Editing a minibinder against a bacterial AB hydrolase-1 domain-containing protein

The binder covers a broad surface of its target, a bacterial AB hydrolase-1 domain-containing protein: an aromatic-rich patch formed by several helices and a loop, the edge of a beta strand, and the face of the C-terminal helix. It is a 78-residue minibinder with three helices and a short closing strand. All structures and binding outcomes here are computational estimates, and none has been measured.

Target sequence: MDPRVTYWHLGMHMNMDITRFLVEGREDQYLRHFFRDFAYNPNAFSEDDVQFYVMQMRQPGNLRASLNHYGYIPQMAEQTKELTRNKLAVPMLAWAGRRSFGDHCFDCAKAIASSAEGGVIEQCGHWVFEENPDFIVGRLNEFWPRYS

Starting binder: MKNLRKFYKKLRDSIEDQLKNMPDSPLKKSLEEFLKELDDILKDIDDGKPRKEFFAHLFFPSLHFQSFDGKHPVVIFT

Structure prediction before any mutation:
Amino acid sequence: MDPRVTYWHLGMHMNMDITRFLVEGREDQYLRHFFRDFAYNPNAFSEDDVQFYVMQMRQPGNLRASLNHYGYIPQMAEQTKELTRNKLAVPMLAWAGRRSFGDHCFDCAKAIASSAEGGVIEQCGHWVFEENPDFIVGRLNEFWPRYS
Amino acid sequence: MKNLRKFYKKLRDSIEDQLKNMPDSPLKKSLEEFLKELDDILKDIDDGKPRKEFFAHLFFPSLHFQSFDGKHPVVIFT
């Protein structure tokens, strides 16, 4: 995980007014930067994909609604602390890209659930669905039968 | 939308296949509901319709699989 990329983007997105000022009118350039900087696989997003997400971001209210999610991070952190004391009784499957949250995702799952499996997706960034769909589906094919 | 559609299609087909011989359970019901959601997602991709979930998953991709209640397995990919 590159702290210059991860922490900077996390901090900026928690500041809605500055982010909106920088992004409105420049959605294409912003998304291309965001996709590139968080990807391991440079082919994660085609040109059609970029234009689709630009259209989504330009819909009235969508940028604001997405940035509002970052405002809940402190509450989510407090909920996670409680789960370390009173773990989830249900099984948990947790995987993250090496260039994304890496080891932290499965480590957190082990801390908050009584039964957890998972690990790190090698050669994969933040865009796990776009970068390695076959890996994800494969892990789910192994997981669901164990708990059906 | 090649890579995202490819993912949802593969996931949808895998869940449909898993459901064929799955014994009745709360997990089976949750996966049946998820299959219906995946069909709606694929239709909206194919129709070019906007969905807030397409944009939101860029920031919180693990949340796409957290529609299950607290009584079923939890899945996170991020």
């Amino acid at each position: 995980m590159d702290p210059r990329v991860t922490y900077w983007h996390l901090g900026m997105h928690m500041n809605m007014d500055i982010t909106r000022f920088l992004v409105e009118g420049r959605e294409d350039q912003y998304l291309r930067h965001f996709f590139r900087d968080f990807a391991y696989n440079p082919n994660a997003f085609s040109e059609d994909d970029v234009q689709f997400y630009v259209m989504q971001m330009r819909q009235p209210g969508n940028l604001r609604a997405s940035l509002n999610h970052y405002g809940y991070i402190p509450q989510m952190a407090e909920q996670t602390k409680e789960l370390t004391r009173n773990k989830l009784a249900v099984p948990m499957l947790a995987w993250a890209g090496r260039r994304s949250f890496g080891d932290h995702c499965f480590d957190c799952a082990k801390a908050i659930a009584s039964s957890a499996e998972g690990g790190v997706i090698e050669q994969c960034g933040h865009w796990v669905f776009e970068e390695n769909p076959d890996f994800i589906v494969g892990r789910l094919n192994e997981f669901w039968p164990r708990y059906s | 939308m090649k890579n995202l559609r490819k993912f949802y299609k593969k996931l949808r087909d895998s869940i449909e296949d898993q459901l064929k011989n799955m014994p009745d359970s709360p997990l089976k019901k949750s996966l049946e509901e998820f299959l219906k959601e995946l069909d709606d997602i694929l239709k909206d991709i194919d129709d070019g319709k906007p969905r807030k979930e397409f944009f939101a998953h860029l920031f919180f991709p693990s949340l796409h699989f957290q529609s299950f209640d607290g009584k079923h397995p939890v899945v996170i990919f991020t």

Edits are always to the binder. Each variant is made from, and compared with, the best design so far, called the parent.

The first variant has lysine in place of Leu11, which grazes target Val137 and Leu140 from helix 1, and valine in place of Phe60, a loop residue resting on target His69. Following these edits, the target is predicted to be bound far worse than by the parent. No reliable complex emerges. Charge beside a hydrophobic patch and the loss of an aromatic ring are both plausible causes.

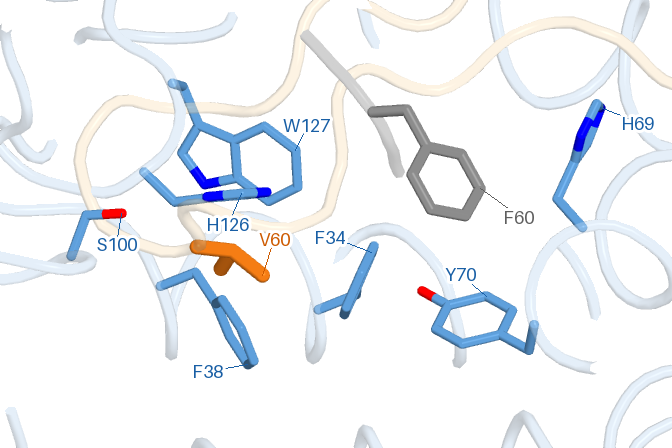
Valine in place of Phe60 near target His69, Tyr70 and Trp127, with the old side chain gray, the new one orange and target residues blue. In every panel, a dashed line is a polar contact in that particular model; a bond that most other predictions lack is treated as absent in the text.

Next come tryptophan in place of Phe7, glutamate in place of Leu31 and arginine in place of Leu58, one per helix. On the target, Phe7 contacts Phe129, Pro133, Ile136 and Val137, while the leucines meet Trp144 and the Phe35, Tyr53 and Trp127 cluster, respectively. The resulting complex is predicted to be far looser than the parent's. The binder cannot be placed with confidence, perhaps because two charges now face aromatic surfaces.

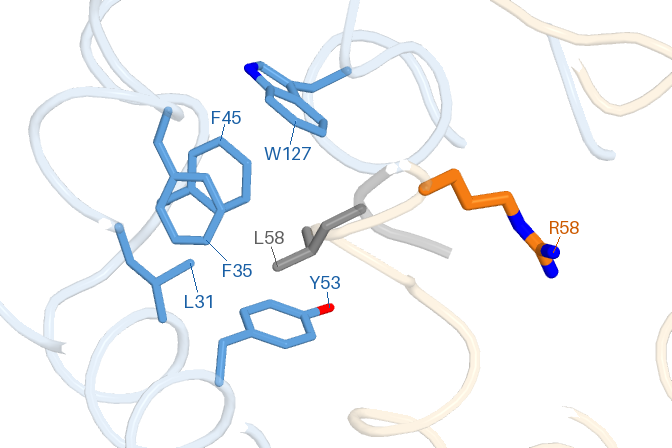
Arginine in place of Leu58, with target Phe35, Tyr53 and Trp127.

Another variant puts histidine in place of Gln18, which brushes target Asn141, Trp144 and Pro145 from helix 1, and arginine in place of Gly70, in a loop near target Val90. Versus the parent, it is expected to be the weaker binder. The histidine settles against Trp144 and Pro145 and the arginine adds little, while binder Leu27 and His64 lose target Trp144 and Phe129, respectively. Those losses may outweigh the gain.

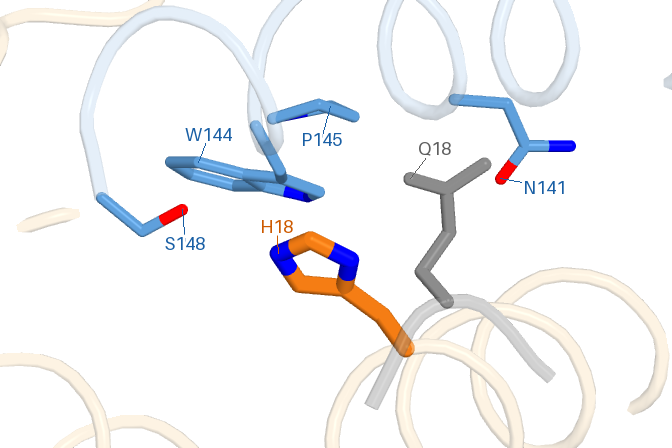
Histidine in place of Gln18, with target Asn141, Trp144 and Pro145.

Now take phenylalanine in place of Leu11, serine in place of Pro23 and aspartate in place of Phe55. The first two positions only skim the target, while Phe55, in helix 3, lies against target Gln56, Met57, Asn62 and Ser66. After these edits, binding is expected to be far worse than the parent's. There is no dependable structure to inspect, though partly burying a carboxylate where a ring sat could be costly.

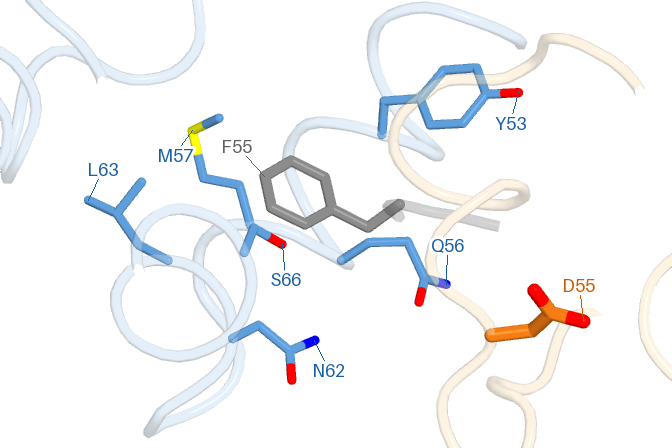
Aspartate in place of Phe55, with target Gln56, Met57, Asn62 and Ser66.

The next variant has phenylalanine in place of the lightly engaged Gln18, glutamate in place of Pro73 and isoleucine in place of Val74. Just ahead of the binder's strand, Pro73 touches target Pro91, Phe143 and Tyr147, and Val74 pairs its backbone with target Pro91 and Leu93. This complex is computed to be about as tight as the parent's, so the parent stays. Phe18 meets target Trp144 and Pro145, Glu73 moves to target Val90, and Ile74 trades backbone pairing for packing against target Leu93, Leu140, Phe143 and Trp144. Gains and losses seem to cancel.

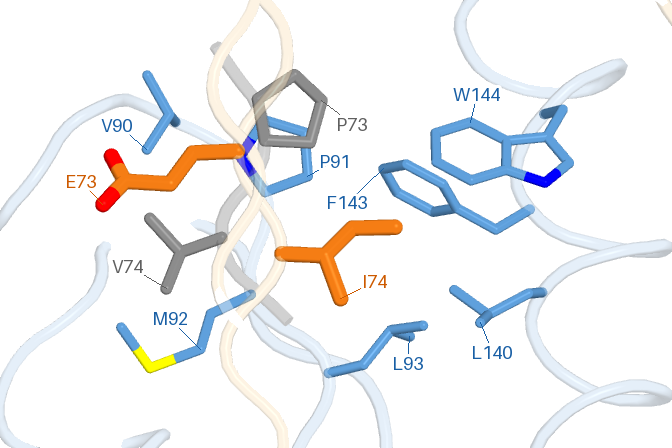
Isoleucine in place of Val74 and glutamate in place of Pro73, with target Val90, Leu93 and Phe143.

Then come leucine in place of Met1, which touches target Asp49 and Phe52, isoleucine in place of Leu11, near target Leu140, and glutamine in place of Met22, a loop residue on target Ser148. Against the parent, this is predicted to be a much weaker binder. It has no trustworthy pose, and the modest contacts involved do not explain so large a drop.

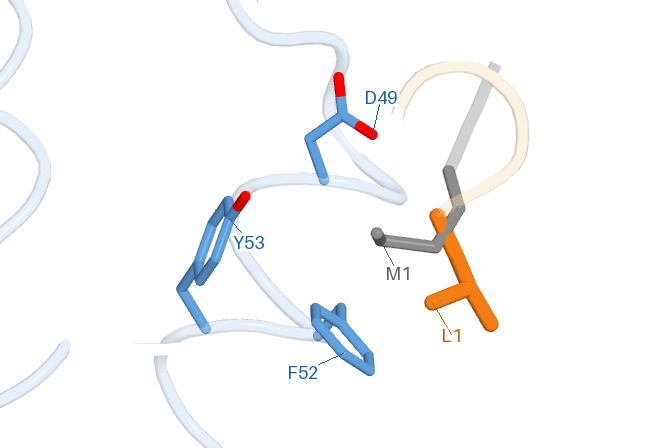
Leucine in place of Met1, with target Asp49, Phe52 and Tyr53.

In helix 3, a variant puts leucine in place of Phe55, beside target Met57, and isoleucine in place of Leu58, in the target's aromatic cluster. Following these edits, the target is predicted to be bound better than by the parent, and both carry forward. Leu55 keeps the ring's partners. Ile58 additionally reaches target Phe34 and Phe45, and its backbone hydrogen-bonds to target Trp127. The reshaped hydrophobic pair may seat the helix more snugly.

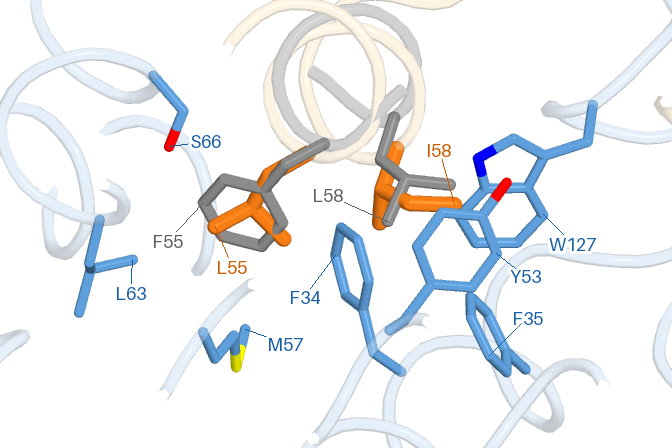
Isoleucine in place of Leu58 and leucine in place of Phe55, with target Phe34, Tyr53, Met57 and Trp127.

Toward the C-terminus come glutamate in place of Phe68, alanine in place of Val75 and glycine in place of Thr78. Phe68 has no consistent partner. In the strand, Val75 touches target Leu140 and Phe143, and Thr78 touches target Phe101 while pairing with target Trp95 and Gly97. The complex bearing these edits is expected to be tighter than the parent's, and this variant becomes the parent. Glu68 stays unengaged, Ala75 meets target Leu93, and Gly78 keeps the backbone pairing. Smaller side chains may ease the strand's fit, though no edit is tested alone.

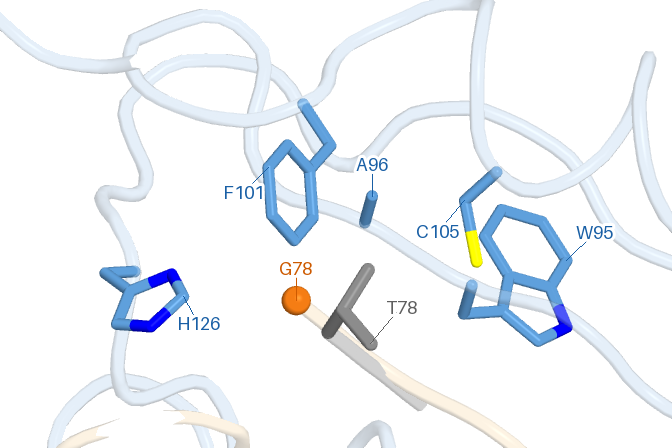
Glycine in place of Thr78, with target Trp95, Ala96 and Phe101.

Consider isoleucine in place of Phe7, on the hydrophobic patch around target Phe129, with two loop edits: glutamine in place of Arg51, whose backbone bonds to target Gln56, and lysine in place of His72, near target Val90. Versus the parent, this variant is predicted to be far weaker. No convincing complex is found, possibly because isoleucine cannot span the patch as the ring does.

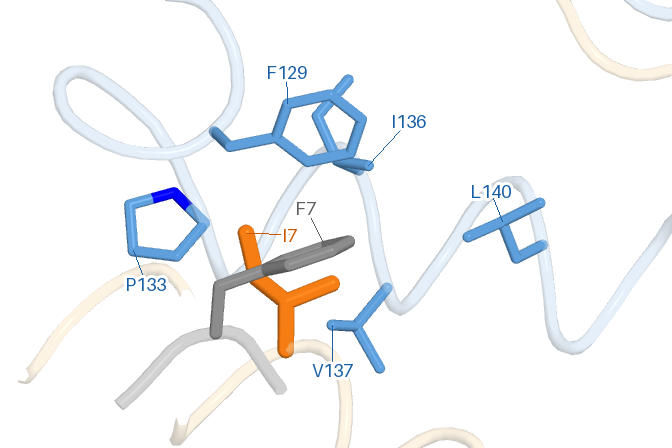
Isoleucine in place of Phe7, with target Phe129, Pro133, Ile136 and Val137.

Another variant has leucine in place of Lys10, which forms a salt bridge from helix 1 to target Asp134, and isoleucine in place of Val74, on target Met92. With these edits, the target is expected to be bound worse than by the parent. Leu10 touches target Pro133, while Ile74 keeps its backbone pairing and adds target Val90. The missing salt bridge is the likelier cause.

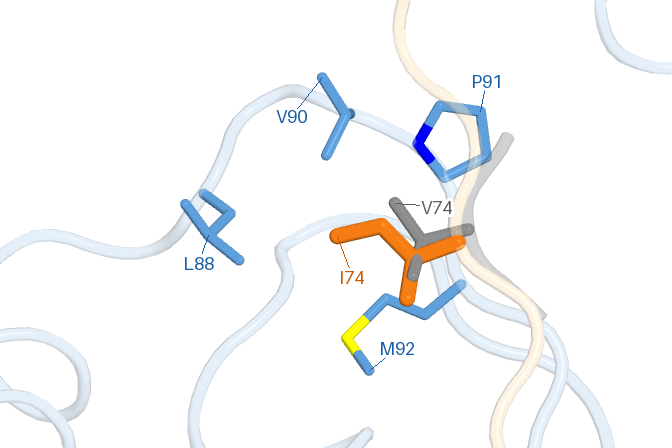
Isoleucine in place of Val74, with target Val90, Pro91 and Met92.

In and just after helix 3 come serine in place of Phe54, tryptophan in place of Ile58 and glutamine in place of Pro61. The old side chains touch target Phe52 and Gln56, Phe35 and Tyr53, and His126 and Trp127, respectively. This complex is modelled as much looser than the parent's. Ser54 makes no lasting contact, Trp58 spreads across the aromatic cluster, and Gln61 bonds to the backbone of target Val128 and Phe129. Binder Lys52 loses target Asn62, Ala65 and Ser66, suggesting that the bulky indole shifts the helix.

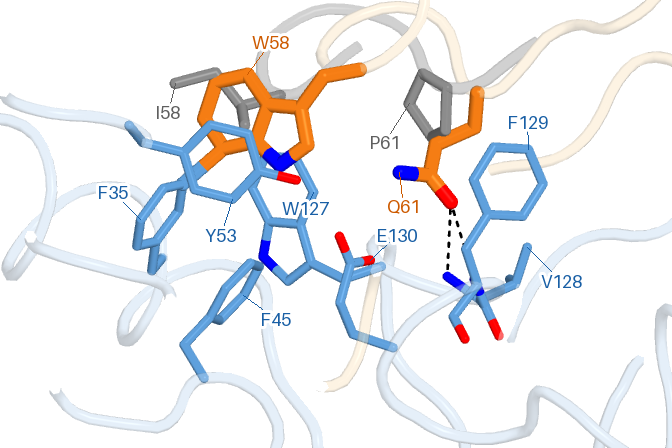
Tryptophan in place of Ile58 and glutamine in place of Pro61, with target Phe35, Tyr53, Trp127 and Phe129.

Nearby, take isoleucine in place of Pro50, a loop residue on target Gln59, methionine in place of Phe54, on target Phe52 and Gln56, and glutamate in place of Ala56, on target His69. Compared with the parent, this is predicted to be the stronger binder, and all three edits are kept. Met54 disengages, but Ile50 takes over Phe52 and Gln56. Glu56 retains His69 and hydrogen-bonds to target Asn68. The gain may come from adding a polar contact while keeping that surface covered.

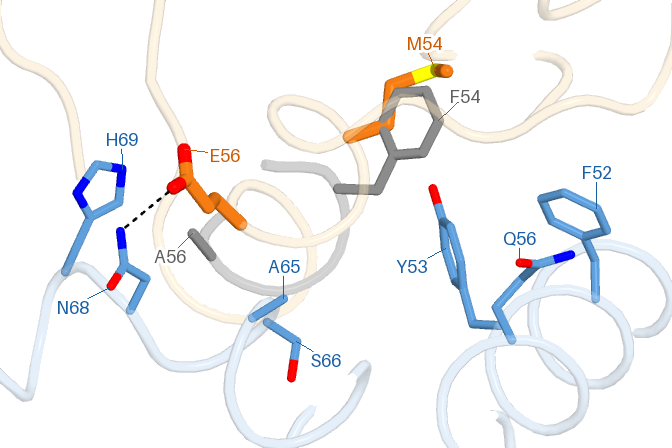
Glutamate in place of Ala56 and methionine in place of Phe54, with target Phe52, Gln56, Asn68 and His69.

The following variant has isoleucine in place of Gly48, in a loop near target Phe52, arginine in place of His57 and valine in place of Phe59. In helix 3, His57 engages target Trp127, Phe129 and Glu130, and Phe59 fills a pocket including target His13, Tyr30, Phe34, Leu67 and Tyr70. After these edits, predicted binding is far worse than the parent's. Ile48 reaches Phe52 and Arg57 keeps only Glu130, through a salt bridge, while Val59 touches just Tyr70. A largely emptied pocket probably costs more than these new contacts repay.

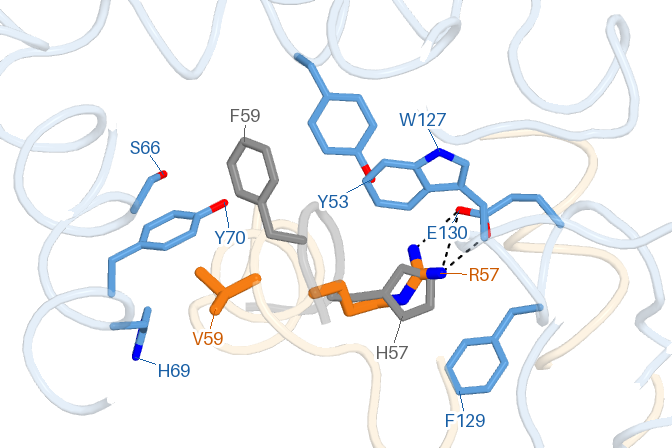
Valine in place of Phe59 and arginine in place of His57, with target Tyr70, Trp127 and Glu130.

Next are valine in place of Met1, on target Asp49, Phe52 and Tyr53, and asparagine in place of Leu31, on target Trp144. The complex they give is expected to be far looser than the parent's. Val1 keeps the same partners, whereas Asn31 swaps packing for a hydrogen bond to Trp144. This hints that the indole prefers a hydrophobic neighbor, as does the earlier variant with glutamate here.

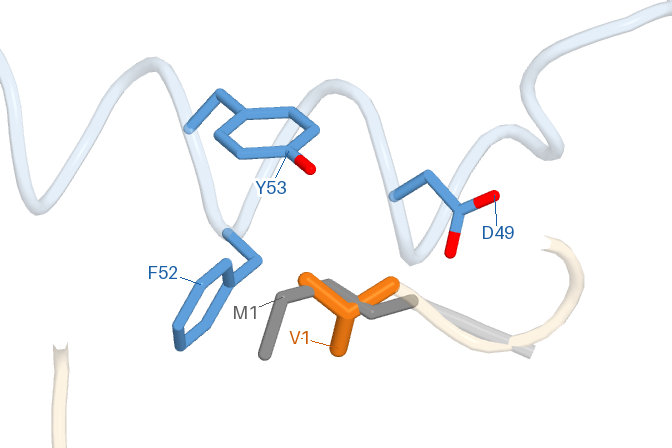
Valine in place of Met1, with target Asp49, Phe52 and Tyr53.

Leucine in place of Lys10, the partner of target Asp134, now comes with valine in place of Gly78, whose backbone bonds to target Trp95, Gly97 and Ser100. Versus the parent, this variant is predicted to be the weaker binder. Leu10 again trades the salt bridge for target Pro133, and Val78 gives up those backbone bonds to touch target Val128. Either loss could be responsible.

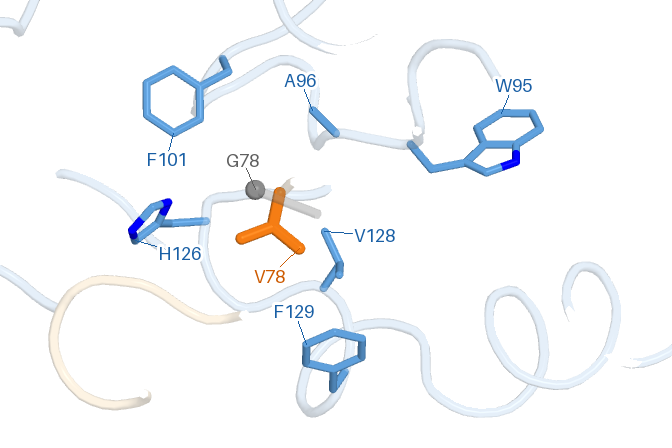
Valine in place of Gly78, with target Trp95, Phe101 and Val128.

A further variant has tryptophan in place of Asn3, which bonds from helix 1 to the backbone of target Asn43 and Ala44, phenylalanine in place of Gly48, near target Phe52, and isoleucine in place of the strand-paired Gly78. Following these edits, the target is predicted to be bound far worse than by the parent. No reliable pose results, and added bulk at any of the three sites could be the cause.

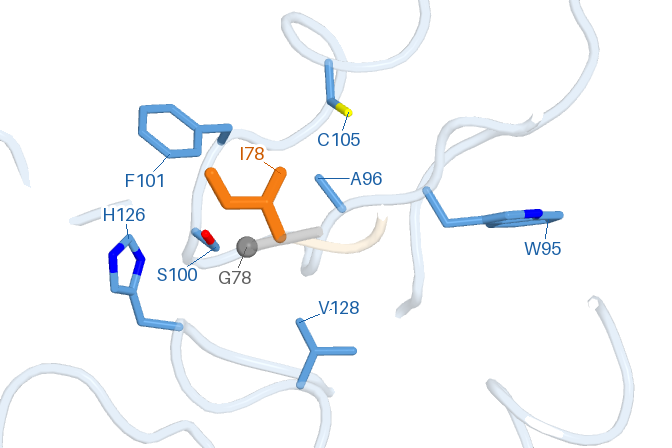
Isoleucine in place of Gly78, with target Trp95, Ser100 and Phe101.

The best design overall carries Ile50, Met54, Leu55, Glu56, Ile58, Glu68, Ala75 and Gly78. Its interface is confidently modelled, and it is predicted to bind far better than the starting binder.

Final binder: MKNLRKFYKKLRDSIEDQLKNMPDSPLKKSLEEFLKELDDILKDIDDGKIRKEMLEHIFFPSLHFQSEDGKHPVAIFG

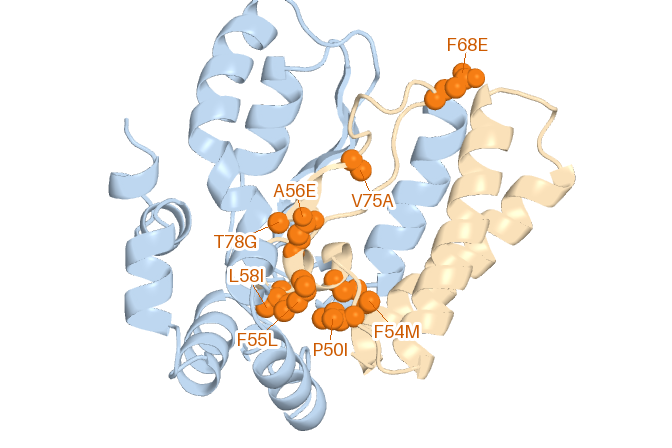
The whole final complex, with the target pale blue, the binder pale orange and side chains that differ from the start as orange spheres.

So what does this target want? Since the edits come in groups, individual preferences are inferences. At the aromatic patch, the predictions favor binder Phe59 filling its pocket, medium aliphatic side chains at 55 and 58, His57 against target Trp127 and Glu130, Glu56 reaching target Asn68, and a hydrophobic residue such as Ile50 covering target Phe52. Along the target's C-terminal helix, they favor keeping binder Phe7, Leu11 and Leu31, with Lys10 opposite target Asp134. At the strand edge, they favor backbone pairing, with small residues at binder positions 75 and 78. They disfavor charged or polar side chains at hydrophobic contacts, shrinking the binder's rings at 7 and 59, and adding bulk at 58 or 78.